User: The target is a DUF4258 domain-containing protein from a Phycisphaerales bacterium.

Target sequence: MLRWMDLRFTQHAKDVIAERKIEVKWVERVLLAPQLVEDADDGLRHFFARILEREGRVLRVVVDPARDAWWVVTAFLDRRMKDRLP

Starting nanobody, numbered sequentially: QVQLQESGGGLVQPGGSLRLSCAASGSISSDSVVGWYRQAPGKQREPVAISISEDKLLYAEPVKGRFTISRDNAQNKVYLQMNSLKPEDTAVYYCWLQQRGSPTISWGQGTQVTVSS

Modelled complex:
């Protein structure tokens, strides 16, 4: 059985994505083509990639790997990552 | 350092199928991130599919419903089943892997897929 993208967003993620003017297609792109993936201390997994539409700024997408789907917990442009990705 | 080697590419007619394999030199844990990229001549690499687990899969829009990523962690292999192939799928296909806890992504050497009538 093929499983297409089952991307879910917590209410917090929906709120911050809207507030920060982040497009869902950018979140999908980061998850499909990460430049870096890190495991956080809280068990969440962080995906990073530059977004050309935002002058190459790094978008961090935070996913809860313990849930039954791709749950995005939050997303934001992370200025601290400016020099940490190519 | 994990090394990756792709295989299974070749020449196929439109509508045909291919199954790509990616052999890893080390263990693939159940929570490793694995994926496939492709690069056509003169274009940038583009994502094809990614897997965090056997049940958490994402596909790029052009391949949804036609391609299936899977893995066999016991055999240290990742697969890409490609069905209903189209000429625009012609590219070099690369697998990649990021082990849990590693900041780096390992890339394969690539395997050529050519879809031509």
């Amino acid at each position: 059985m093929l499983r297409w993208m089952d991307l879910r967003f917590t209410q917090h993620a929906k709120d911050v994505i809207a507030e920060r003017k982040i497009e869902v297609k950018w979140v999908e792109r980061v998850l499909l083509a990460p430049q870096l993936v890190e495991d956080a201390d809280d068990g969440l997994r962080h995906f990073f990639a530059r977004i050309l539409e935002r002058e190459g700024r790094v978008l961090r997408v935070v996913v809860d790997p313990a849930r039954d789907a791709w749950w995005v917990v939050t997303a934001f442009l992370d200025r601290r990552m400016k020099d940490r990705l190519p | 350092q994990v090394q990756l080697q792709e295989s299974g590419g070749g020449l196929v007619q439109p509508g045909g199928s291919l199954r790509l394999s990616c052999a890893a030199s080390g263990s693939i844990s159940s929570d490793s991130v694995v994926g496939w990229y492709r690069q056509a001549p003169g274009k940038q690499r583009e994502p094809v599919a990614i897997s965090i687990s056997e049940d958490k899969l994402l596909y790029a829009e052009p391949v949804k419903g036609r391609f299936t990523i899977s893995r066999d962690n016991a055999q240290n292999k990742v697969y890409l089943q490609m069905n209903s192939l189209k000429p625009e799928d012609t590219a070099v296909y690369y697998c990649w892997l990021q082990q849990r806890g590693s900041p780096t992504i390992s890339w394969g050497q690539g395997t050529q897929v050519t879809v031509s009538s």

Reply: Structures and outcomes here are computed rather than measured, with binding changes reflecting how a prediction model scores each mutant's interface.

User: What does Y59R do in the nanobody's CDR2?

Reply: It is inferior by the score. Y59 packs against target W4, and the arginine mutant has no reliable pose. A flexible, charged side chain may suit that tryptophan less well.

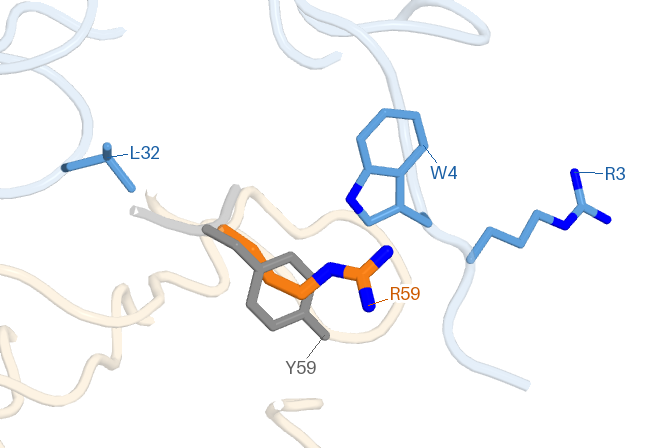
Y59R near R3, W4 and L32, with the old side chain gray, the new orange and target residues blue. Throughout, dashed lines are the polar contacts of just the one model drawn; the text follows the consensus of the predictions, so the two can differ.

User: And L57V/S102W?

Reply: The score is essentially unchanged, so the parent stays. In CDR2, L57 only grazes target R3, M5 and W70, while valine packs against target L2. In CDR3, S102 has no lasting contact, and tryptophan just brushes target V37.

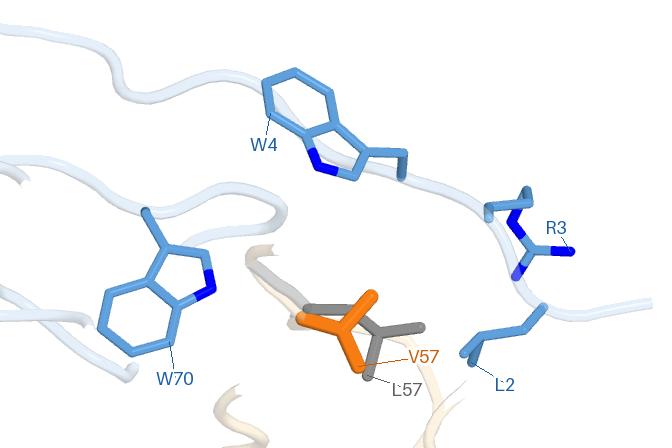
L57V beside target L2, R3, W4 and W70.

User: What about I50R/L58I in CDR2?

Reply: This mutant scores as inferior. Both original residues press against target L31, L32 and W70, with I50 also reaching P34. No dependable pose emerges. Burying a charge there is plausibly costly, though either mutation could be responsible.

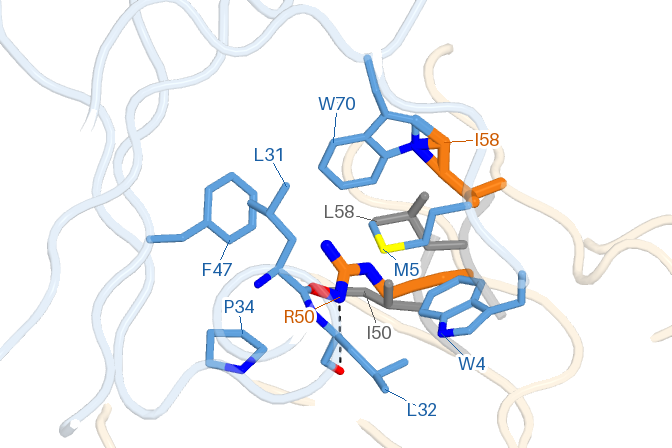
I50R/L58I among target L31, L32, P34 and W70.

User: How does P103T in CDR3 fare?

Reply: It is superior by the score and becomes the parent. Proline and threonine both only skim target L36, so contacts don't explain the gain. Removing proline's backbone constraint may help the loop settle.

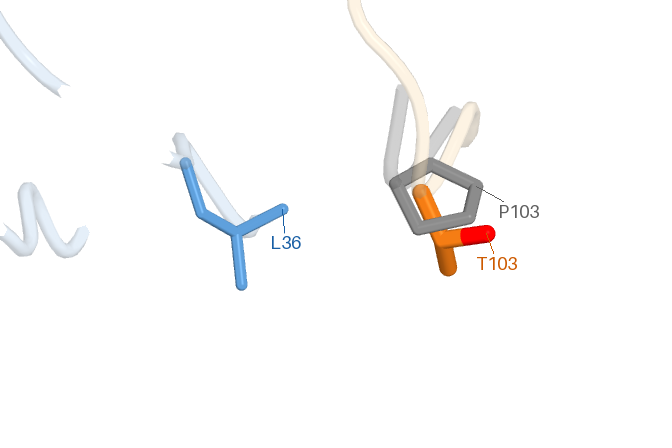
P103T beside target L36.

User: What happens with K56T/R100Y?

Reply: By the score, it is far inferior. In CDR2, K56 hydrogen-bonds to the backbone of target R67 and lies against D68, A69 and W70. In CDR3, R100 forms a salt bridge with target D39. Threonine lacks lysine's reach and tyrosine lacks the charge, but with no trustworthy pose, the cause is unresolved.

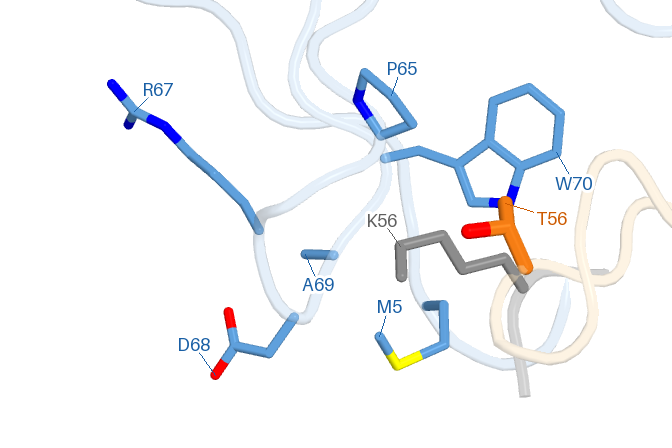
K56T, overlaid on the parent's pose, near target R67, D68, A69 and W70.

User: And L58I alone?

Reply: It comes out far inferior. L58 nestles among target L7, L31, L32 and W70, and the mutant cannot be placed with confidence. Isoleucine is similarly hydrophobic but branches nearer the backbone, suggesting that shape matters here.

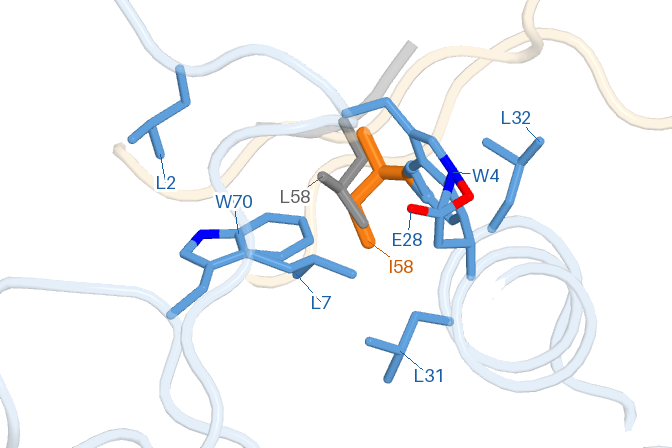
L58I among target L7, L31, L32 and W70.

User: What about V33I/Y59F/R100Y?

Reply: The score rates it inferior. V33, in CDR1, lightly touches target V37 and R45. The mutations lengthen it, remove the hydroxyl from the ring against target W4, and give up the salt bridge to target D39. The pose is uncertain, and their effects can't be separated.

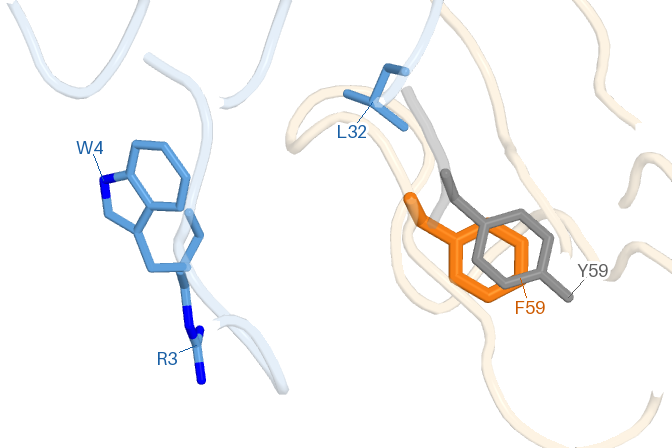
Y59F near target R3, W4 and L32.

User: Does Q98K in CDR3 change anything?

Reply: It is far inferior by the score, with no convincing pose. Q98 packs against target V37 and hydrogen-bonds to its backbone. Lysine is longer, charged and unable to accept a hydrogen bond, so it probably cannot reproduce the amide's fit.

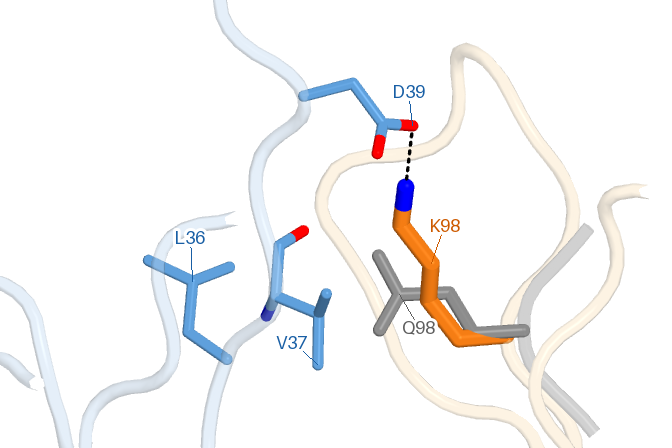
Q98K beside target L36, V37 and D39.

User: And V33I/R100Y/I105L?

Reply: This one scores as far inferior and has no reliable pose. In the parent, V33 grazes target V37 and R45, and CDR3's I105 grazes target P34, Q35 and L36. Losing R100's salt bridge is one possible cause, but nothing isolates it.

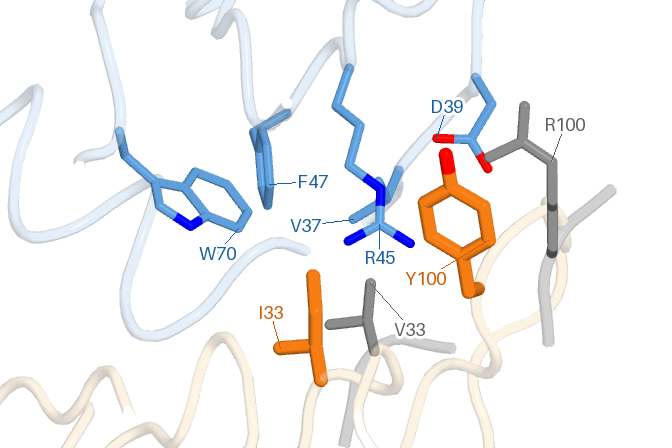
R100Y and V33I near target V37, D39, R45 and F47.

User: How about D31E/L57I/L58F?

Reply: The result is far inferior by the score, and the pose is unresolved. D31, in CDR1, bonds to target R45 through its backbone, which glutamate could also do, and L57 makes only light contact. A bulky ring in L58's hydrophobic site is the likeliest problem, given that position's sensitivity to isoleucine.

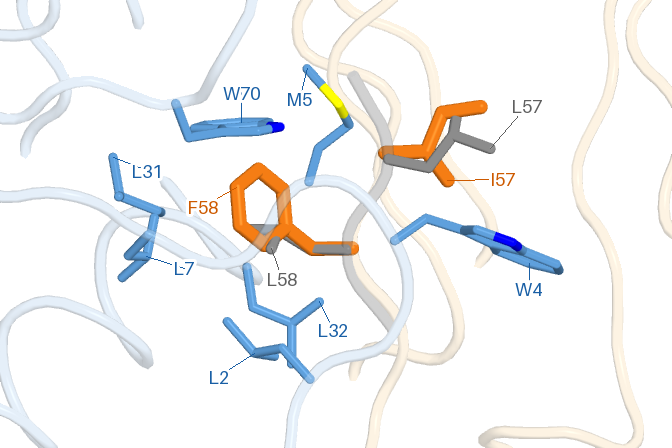
L58F and L57I, overlaid on the parent's pose, near target L7, L31, L32 and W70.

User: What does I52W/Y59D/I105L do?

Reply: It is inferior by the score. In CDR2, I52 packs against target F47 and W70. Tryptophan keeps both, adds L31 and V63, and makes hydrogen bonds involving L31 and R45. Nanobody D59 still meets target W4, and L105 stays peripheral.

Elsewhere, V33 gains packing on target V37, but L58 loses target L31, K56 loses target A69, G101 loses its bond to target D39, and D31 approaches that like charge. The large ring may displace its neighbors, though it isn't tested alone.

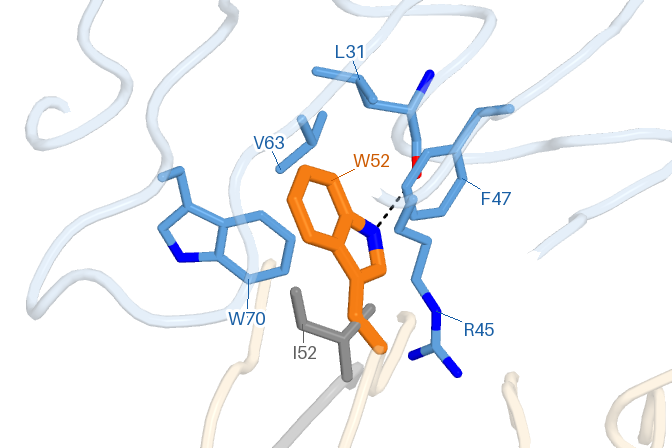
I52W among target L31, R45, F47, V63 and W70.

User: And V33I/I52M?

Reply: The score finds it superior, making it the new parent. I33 packs against target V37, R45 and F47, where valine made only glancing contacts. M52 keeps target F47 and W70 and adds R45, V63 and P65. Together they seem to fill this largely hydrophobic surface better, though neither can take sole credit.

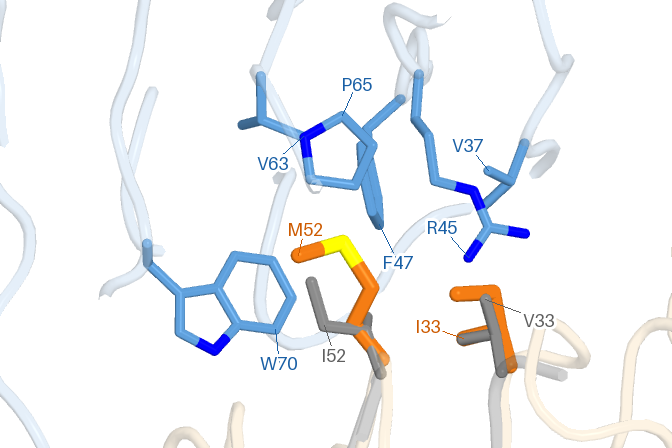
I52M and V33I against target V37, R45, F47, V63, P65 and W70.

User: What about S51G/R100Y/S102Q?

Reply: It is superior by the score and is carried forward. R100 packs against target D39 without a salt bridge in this parent, so tyrosine can keep that packing perhaps at little cost. CDR2's position 51 has no stable contact either way, and Q102 brushes target D39 as well as V37. Y59 and Q98 lose their packing against target W4 and V37, respectively, so contacts leave the gain unexplained.

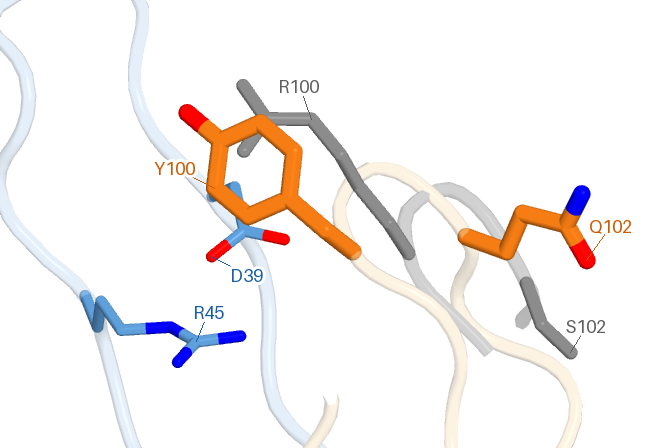
R100Y and S102Q near target D39 and R45.

User: How does Y59Q/Y100N compare?

Reply: By the score, it is far inferior. Q59 packs against target W4, whereas Y59 now only skims L32. But the smaller N100 merely grazes target D39 and R45, Q98 loses its bond to target V37, and M52 loses target F47. Those losses probably outweigh the added contact.

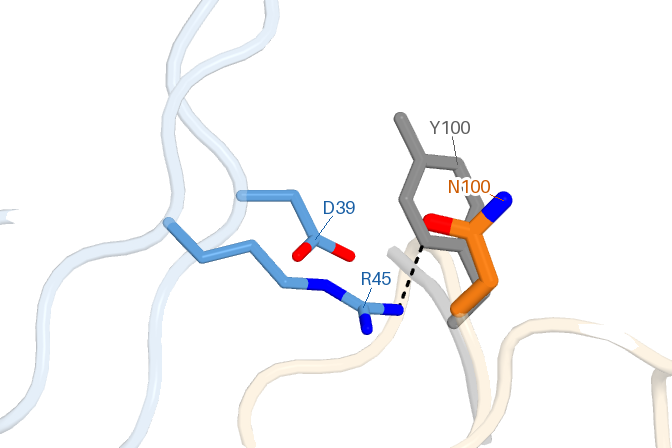
Y100N near target D39 and R45.

User: And L58Y/Q98E/Y100F?

Reply: It rates far inferior, with no dependable pose. The mutations put a ring into L58's site against target L7, L31 and W70, replace the amide bonding to target V37 with an acid, and remove a hydroxyl near target D39. Any could contribute, though positions 58 and 98 have each proved sensitive alone.

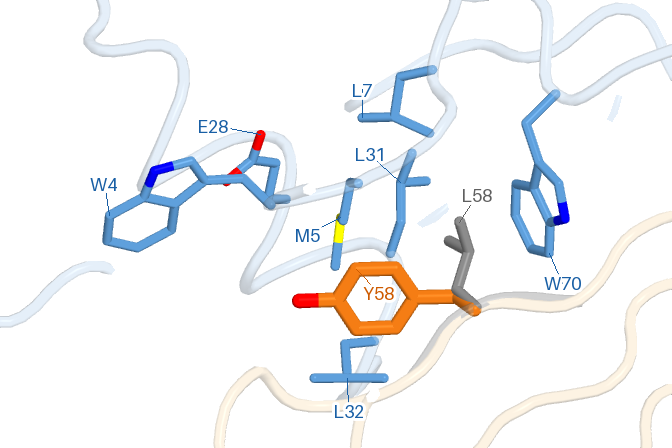
L58Y, overlaid on the parent's pose, among target L7, L31, L32 and W70.

User: What about L57T/Y59S/Y100W?

Reply: This mutant is far inferior by the score. T57 brushes target W70 as leucine did, position 59 trades a faint contact with target L32 for one with W4, and W100 still packs against target D39. Such similar contacts don't account for the drop.

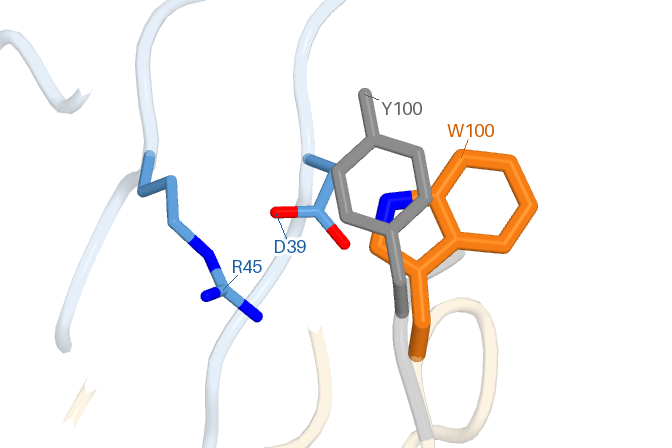
Y100W near target D39 and R45.

User: Which design is best overall?

Reply: The one carrying V33I/S51G/I52M/R100Y/S102Q/P103T, which is far superior to the start by the score and has a confidently predicted interface.

Final sequence: QVQLQESGGGLVQPGGSLRLSCAASGSISSDSIVGWYRQAPGKQREPVAIGMSEDKLLYAEPVKGRFTISRDNAQNKVYLQMNSLKPEDTAVYYCWLQQYGQTTISWGQGTQVTVSS

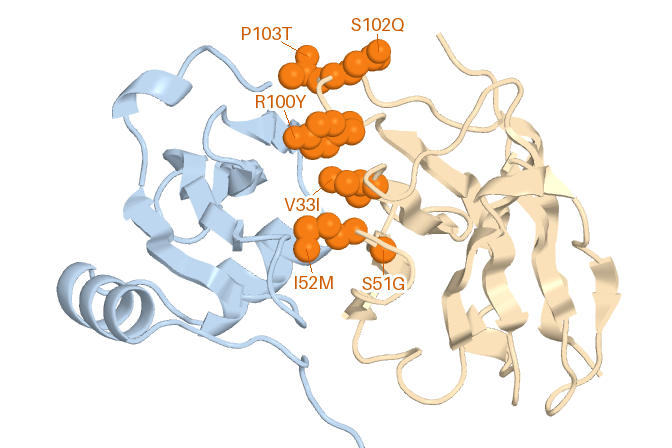
The final complex, target pale blue and nanobody pale orange, with changed side chains as orange spheres.

User: What does this target want from a binder?

Reply: The predictions favor well-fitted hydrophobic side chains around target W70 and F47: nanobody I50, L58, and M52 paired with I33. Framework Y37 and P47, with CDR3's W96, cover target L32, A33 and P34, while T103 rests against target L36.

Hydrogen bonds complete the modelled interface. Nanobody K56 reaches the backbone of target P65 and R67, Q98 reaches that of V37, and the backbones of D31 and G101 engage target R45 and D39. Tyrosine at 100 suits the final combination, with no salt bridge needed.

Above all, the predictions favor keeping L58 and Q98, along with Y59 despite its faded contact. With less certainty, since these come from combined mutations, they argue against charge at 50, tryptophan at 52, shortening K56 and replacing Y100.